The target was a pyridoxamine 5'-phosphate oxidase-like domain-containing protein from Eggerthellales. Its binding site combined a helical stretch rich in methionine and phenylalanine with neighbouring strands and loops, bordered by charged side chains.

Target sequence, possibly one domain of the protein: MEPKEQLAEVMKNTSLIALASSVEDLPNVRILDIFFDEKQNVVVFPTSALSLKVKEFEANDTVAFTTIPQGPGPVVRVQNATVSKSDWSIDEIKDTLIAHRPGFEMMLKGFGENVVVYEVSFTKALIAEKGQKTIVEL

Starting minibinder, 71 residues: GEEEKEMMIQALKELFEVVEERYNNPKSIEDLFYTPEDIKEIMKEAGSPAARFFLRHATEEQIDIFVLFAN

Predicted structure:
């Protein structure tokens, strides 16, 4: 299996990541509910525009993440990623979000205009699976 | 049904109002770290019909999704 195909397979079966950010050398880490856009190789997630993470991203757009494996499954780690506000509107992405998580329908109706969508892009990822490591260059 | 969806939507709007207030006027960094228990306590303090509906009917998954969204 080609490294890029292996990356896409792990990421499309991933719903949660732990994402690290930092502001002036003070790190923070949180769990995000995401989906992966295989066409652009970016992680996508909706969030509250009125959250600490958005302030952090605006101050420093360099982030890192790991997927959270279930049992002995594969893990993807990315150290040097860029987080940015997505060009997708909520209307363009909402059916995808609801298909991914039905509970997003009520969240979108409840929070409306305070929902923003972010993307995480990266050029390098490490995949660990069954004791083997693969480096993916994008 | 439709009335239950509307009650849950209203509860989420009320919850977001607290999130917005804390974002704008945090007492400490702790105000911006939500747990499922914090969400339940916010709804208990609100005491509205929608908040009581939320406390009776919201699933653990729905509460967890909100926590991830706000944190």
């Amino acid at each position: 299996m080609e490294p890029k195909e292996q990356l896409a397979e792990v990421m499309k079966n991933t719903s949660l990541i732990a994402l690290a950010s930092s502001v002036e050398d003070l790190p923070n880490v949180r769990i995000l509910d995401i989906f992966f856009d295989e066409k652009q190789n970016v992680v996508v997630f909706p969030t509250s525009a009125l959250s600490l993470k958005v302030k952090e991203f605006e101050a420093n757009d360099t982030v890192a993440f790991t997927t959270i494996p279930q049992g002995p499954g594969p893990v993807v780690r990315v150290q040097n990623a860029t987080v940015s506000k997505s060009d997708w509107s909520i209307d363009e992405i909402k059916d995808t979000l609801i298909a991914h998580r039905p509970g997003f329908e009520m969240m979108l109706k409840g929070f409306g205009e305070n929902v923003v969508v972010y993307e995480v892009s990266f050029t390098k990822a490490l995949i660990a699976e069954k004791g083997q490591k693969t480096i993916v260059e994008l | 049904g439709e009335e239950e969806k509307e009650m849950m939507i209203q509860a989420l709007k009320e919850l977001f109002e607290v999130v917005e207030e804390r974002y704008n006027n945090p007492k400490s960094i702790e105000d911006l770290f939500y747990t499922p228990e914090d969400i339940k306590e916010i709804m208990k303090e609100a005491g509205s019909p929608a908040a009581r509906f939320f406390l009776r009917h919201a699933t653990e998954e729905q509460i967890d999704i909100f926590v991830l969204f706000a944190n």

All structures and binding changes here were computed, reflecting how a model judged each variant's interface, and none was measured.

At the start, binder helix 1 ran from target M106 and K109, past F111, to L50 and K55. Helix 4 set binder I65 against target F104 and M107, and binder F69 against target P46, T47 and S48. Each candidate was made from, and compared with, the best design so far, called the parent sequence.

With I65->M, predicted binding was stronger. The isoleucine in helix 4 had touched target R101, G103, F104 and M107, whereas methionine kept only G103 and M107. Nearby, binder F69 gained a backbone hydrogen bond with target S48, so the flexible, unbranched side chain may have let the helix end settle against the strand. The edit was kept.

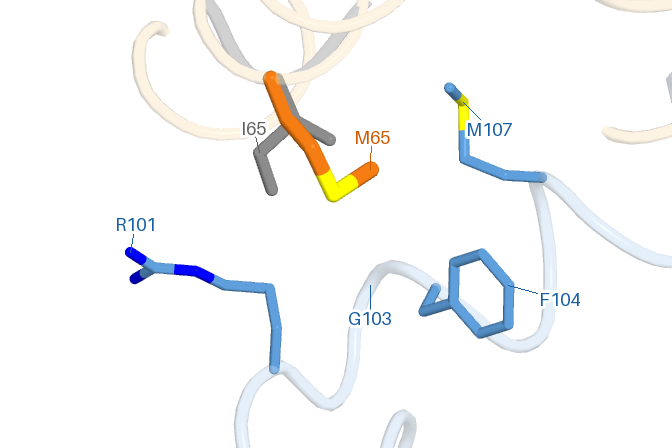
I65->M, with the old side chain in gray, the new one in orange and target R101, G103, F104 and M107 in blue. Here and below, any dashes link polar atoms that lie close in one sampled model; a bond that most other predictions lack is treated as absent in the text.

Y23->L + L68->R left predicted affinity about the same, and neither edit was kept. In helix 4, R68 retained the leucine's contact with target I31, reached target L16 and formed a salt bridge with target D33. In helix 1, L23 held target L50 but gave up S51 and K55. A benefit at one position may have offset a cost at the other.

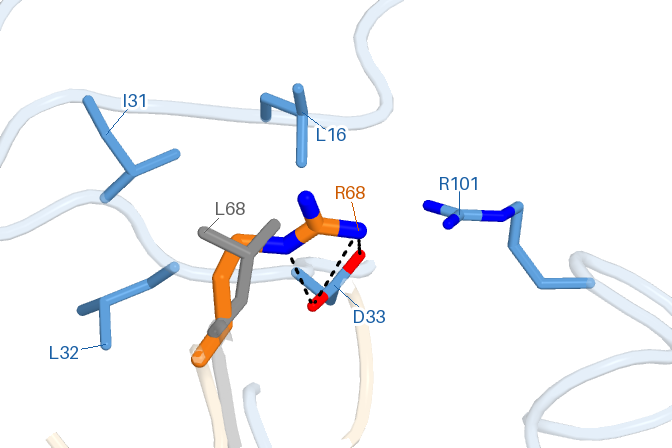
L68->R among target L16, I31, D33 and R101.

E20->A brought a predicted loss and was dropped. The helix 1 glutamate had rested against target L50, which alanine hardly reached, and binder Y23 also came away from target L50 and K55. Glutamate has a short hydrocarbon stem beneath its charge, and this probably helped cover the leucine.

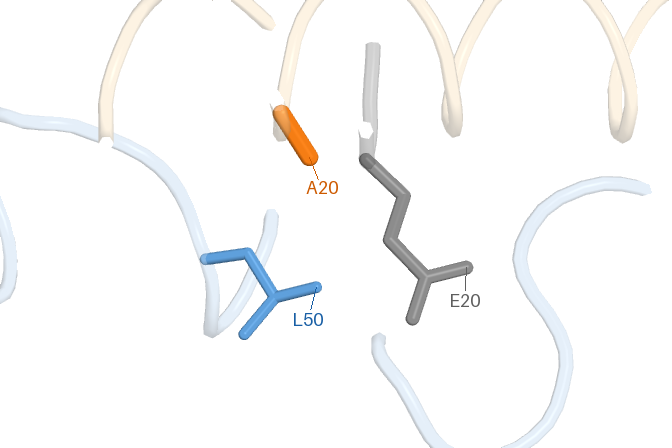
E20->A beside target L50.

Predicted affinity decreased with Y23->L + E61->G, so the parent sequence stayed. Leucine again touched only target L50, while glycine removed the salt bridge from helix 4 to target R101. Glycine also tends to loosen helices. Either edit could have been responsible, and a new hydrogen bond from binder E20 to target N114 apparently did not compensate.

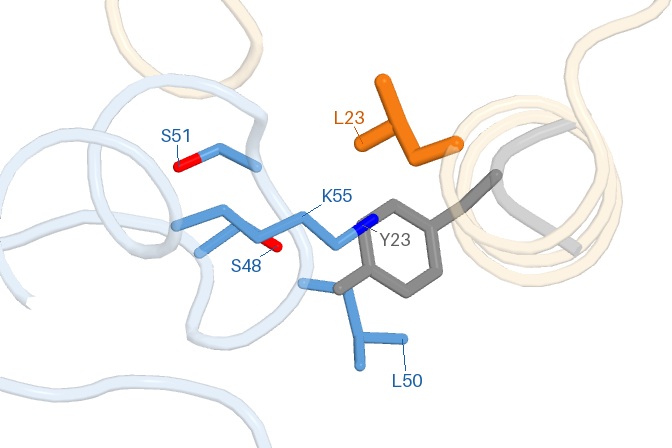
Y23->L with target S48, L50, S51 and K55.

Y23->N was predicted to diminish binding and was set aside. The tyrosine had lain across target L50, S51 and K55, but the small, polar asparagine only grazed them, suggesting that the ring's broad surface mattered. Binder F69 also lost its backbone bond with target S48.

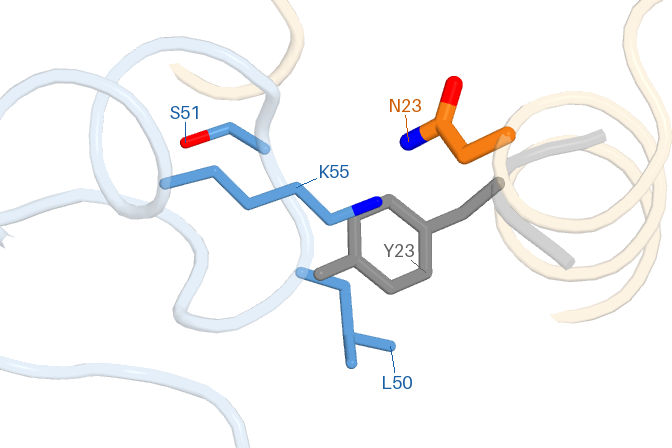
Y23->N facing target L50, S51 and K55.

F69->E caused a large predicted loss and was discarded. Near the end of helix 4, phenylalanine had filled a pocket lined by target P46, T47, S48, M107, F111 and V115. The glutamate candidate could not be placed reliably on the target, so its contacts are unknown. The cost of burying a charge among mostly nonpolar residues is a likely cause.

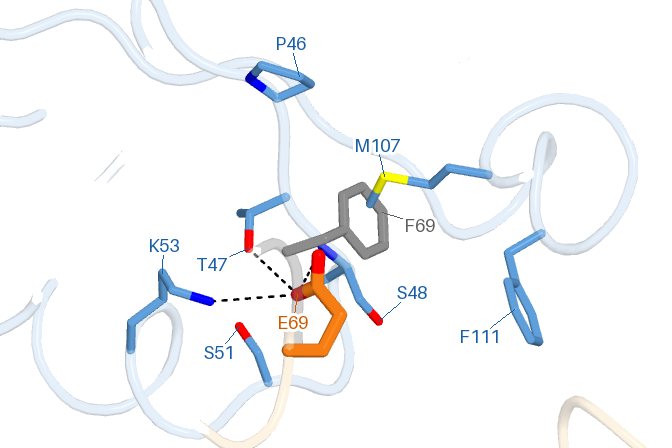
F69->E with target P46, T47, S48, M107 and F111.

Predicted binding was weaker for Y23->Q, which was not retained. Glutamine merely brushed target S51 and L52, leaving the tyrosine's contacts with L50 and K55 unmade, and binder F69 lost its backbone bonds to target T47 and S48. A longer amide seemed unable to stand in for the ring either.

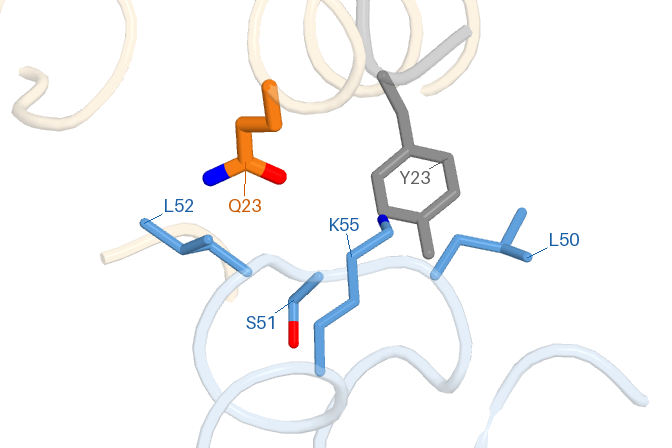
Y23->Q near target L50, S51, L52 and K55.

F69->L made no appreciable difference to predicted binding, and the parent sequence kept phenylalanine. Leucine preserved the backbone hydrogen bonds and still met target P46, T47, M107 and F111, trading packing against S48 and V115 for F104. The pocket therefore appeared to accept a suitably shaped hydrophobic side chain without an aromatic ring.

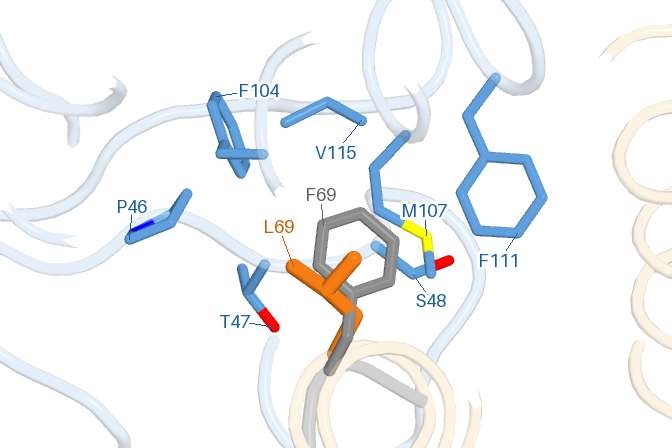
F69->L amid target P46, T47, F104, M107, F111 and V115.

Predicted affinity was essentially unchanged by I29->W, which was not carried forward. This binder loop residue only skimmed target L52, whether as isoleucine or as tryptophan, so the added bulk seemed to find no further surface to cover.

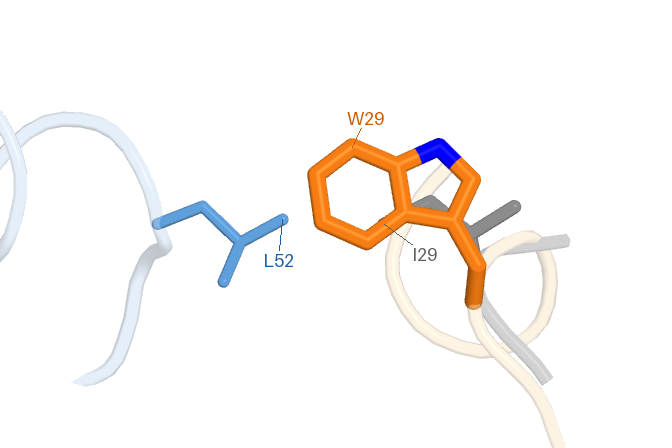
I29->W next to target L52.

Y23->R lowered predicted affinity and was rejected. Arginine covered target L50, S51 and K55 as tyrosine had, added L52, and hydrogen-bonded to the backbone of A49 and L50. These local contacts do not explain the result. Losses elsewhere may have contributed, including binder F66 leaving target F111 and binder K5 leaving target M106.

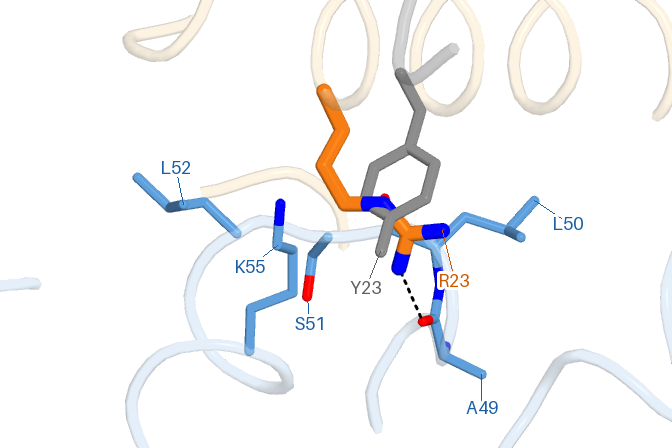
Y23->R alongside target A49, L50, S51, L52 and K55.

For I9->M + F69->Y, predicted binding was much weaker, and both edits were dropped. Binder I9 in helix 1 had touched target M106 and K109, but this candidate gave no dependable bound structure for comparison. Tyrosine's hydroxyl may have been hard to fit into the nonpolar pocket, although its effect cannot be separated from the methionine's.

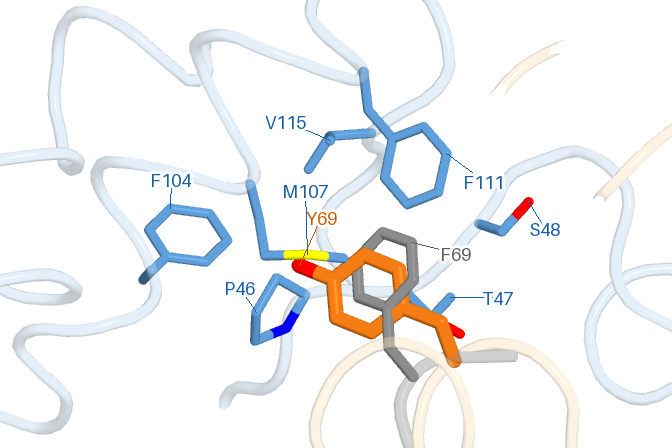
F69->Y with target P46, F104, M107, F111 and V115.

F16->R was predicted to boost binding and entered the parent sequence. The helix 1 phenylalanine had contacted target L50, F111 and N114. Arginine stayed against F111 and added a hydrogen bond to the backbone of target G110. It plausibly suited this spot because its stem can lie on an aromatic ring while its tip reaches a carbonyl at the end of the target helix.

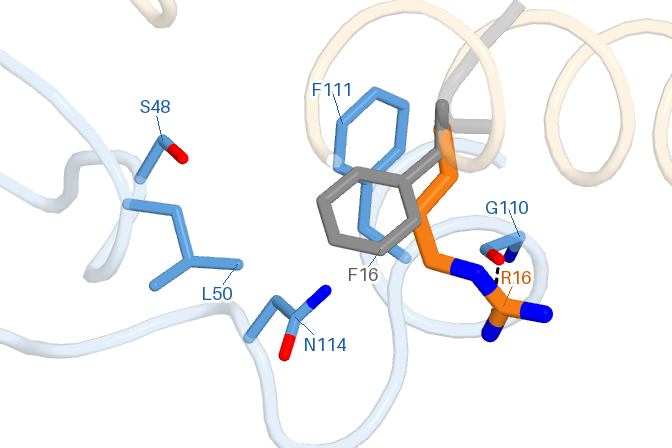
F16->R near target L50, G110, F111 and N114.

Y23->A + F66->T gave a predicted loss and was not adopted. Alanine scarcely reached target L50 and K55, and threonine in helix 4 largely surrendered the phenylalanine's contact with target M107. The backbone bond between binder F69 and target S48 also disappeared. Both edits removed aromatic surface, so either could account for the decline.

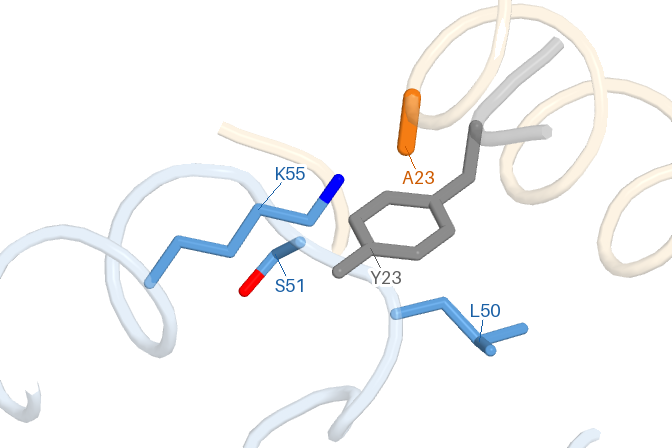
Y23->A opposite target L50, S51 and K55.

Predicted affinity decreased sharply with Y23->R + F69->M, leaving the parent sequence in place. This time R23 touched only target L52. M69 stayed against target T47, M107 and F111 but lost P46, S48 and V115, along with the backbone bond to S48. Loosening both helices' hold at once may explain the size of the drop.

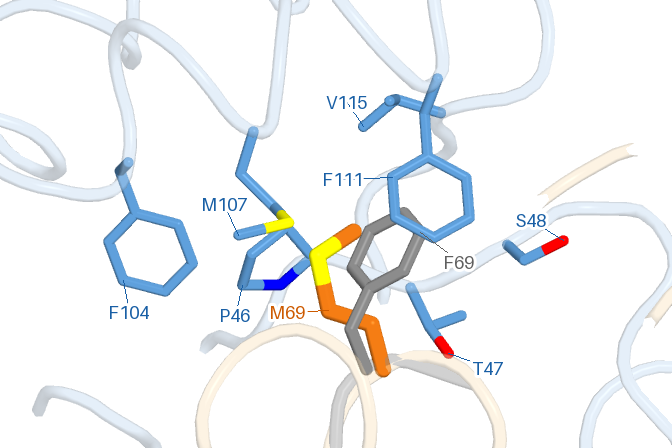
F69->M among target P46, T47, S48, M107, F111 and V115.

F66->I + L68->R produced a large predicted gain, and both helix 4 edits were kept. Position 66 shifted from target M107 to M106. R68 again added target L16 and a salt bridge with D33 to the existing I31 contact, despite the like charge of target R101 nearby. Binder K5 also paired with target E105. Arginine seems well matched to a nonpolar patch beside an acid, and here Y23 was intact, but neither edit was tested alone.

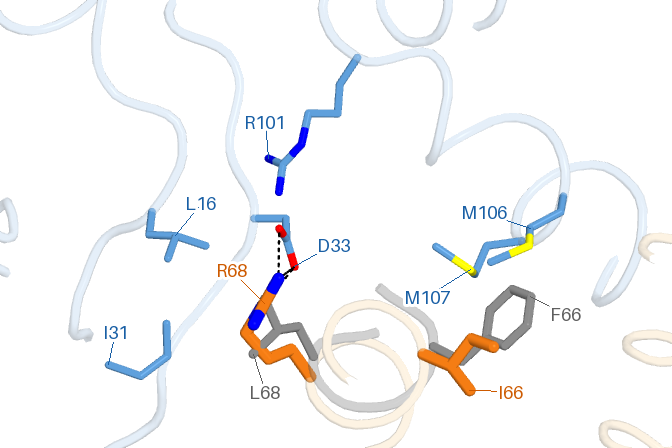
F66->I + L68->R with target L16, I31, D33, R101, M106 and M107.

Y23->V + N71->Y was predicted to diminish binding greatly and was discarded. Valine held target L50 but lost S51 and K55. At the binder's C-terminus, Y71 kept the backbone bond to target R30, lay against R30 and L52, and added hydrogen bonds to target N28 and L52. Losing the ring at 23 may have outweighed these additions, though the new tyrosine could have carried its own cost.

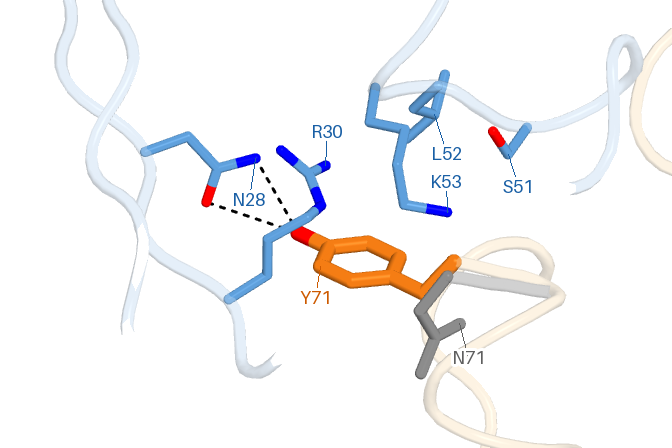
N71->Y beside target N28, R30 and L52.

With K5->R + F69->T, predicted binding was far weaker, and the candidate went no further. Arginine in helix 1 preserved the lysine's salt bridge to target E105 but sat near the positive target K109. Threonine retained the backbone bonds at 69 yet no longer reached target P46 or V115. An underfilled pocket is a plausible explanation, although the paired edits leave this uncertain.

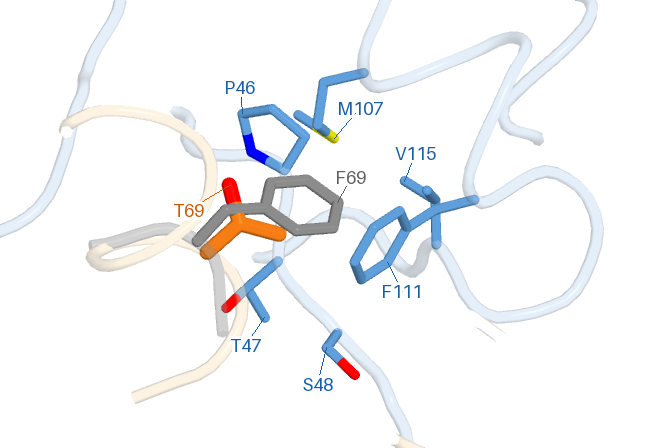
F69->T with target P46, T47, S48, M107, F111 and V115.

Predicted affinity increased with K5->R + F33->I, and both edits were kept. Like lysine, R5 rested on target E105 and formed a salt bridge with it, though now close to target K109. In a binder loop, I33 grazed target L52, where phenylalanine had made no lasting contact. These small differences do not explain the gain, but the result suggests that threonine was the main liability in the previous candidate.

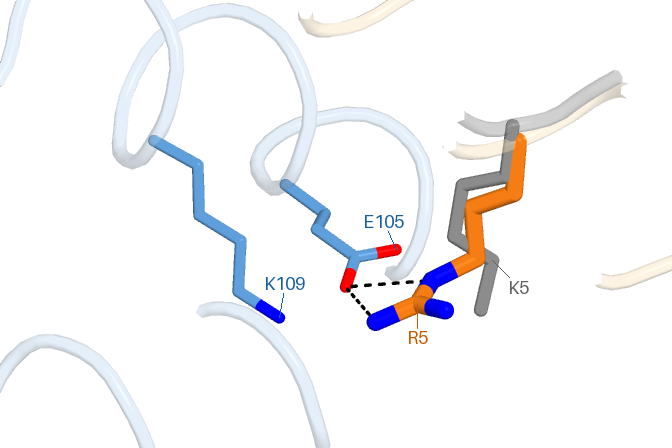
K5->R near target E105 and K109.

That candidate was the best overall, with predicted binding far stronger than that of the starting design. It carried K5->R + F16->R + F33->I + I65->M + F66->I + L68->R.

Final sequence: GEEEREMMIQALKELREVVEERYNNPKSIEDLIYTPEDIKEIMKEAGSPAARFFLRHATEEQIDMIVRFAN

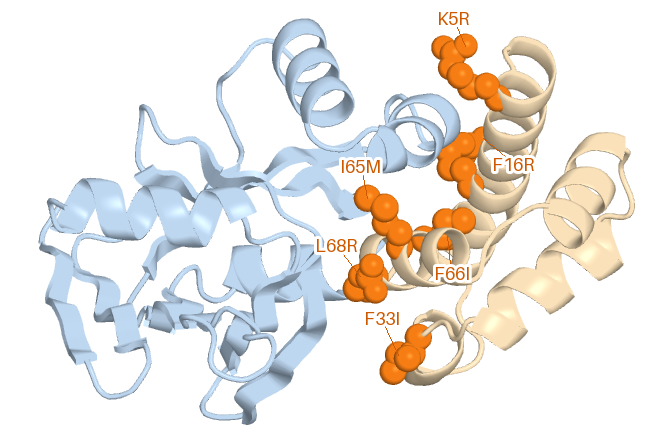
The whole final complex, with the target in pale blue, the binder in pale orange and side chains that differ from the start as orange spheres.

Against this target, the predictions favored a binder anchored at positions 69 and 23. Position 69 needed phenylalanine or leucine in the pocket formed by target P46, M107 and F111, with its backbone bonded to target T47, S48 and K53. Position 23 did best as tyrosine spanning target L50, S51 and K55, with binder E20 also covering L50.

Around these anchors, the predictions preferred flexible methionine at 65 against the target helix, and arginine at 16 for packing and hydrogen bonding near target F111. Isoleucine at 66, on target M106 and M107, was favored together with arginine at 68, paired with target D33. The best designs also set a basic residue at 5 opposite target E105.

The predictions argued against glutamate at 69 and, less certainly because they came with other edits, tyrosine, threonine or methionine there. They also disfavored trimming binder E20 to alanine or replacing Y23, even with a side chain that made additional contacts.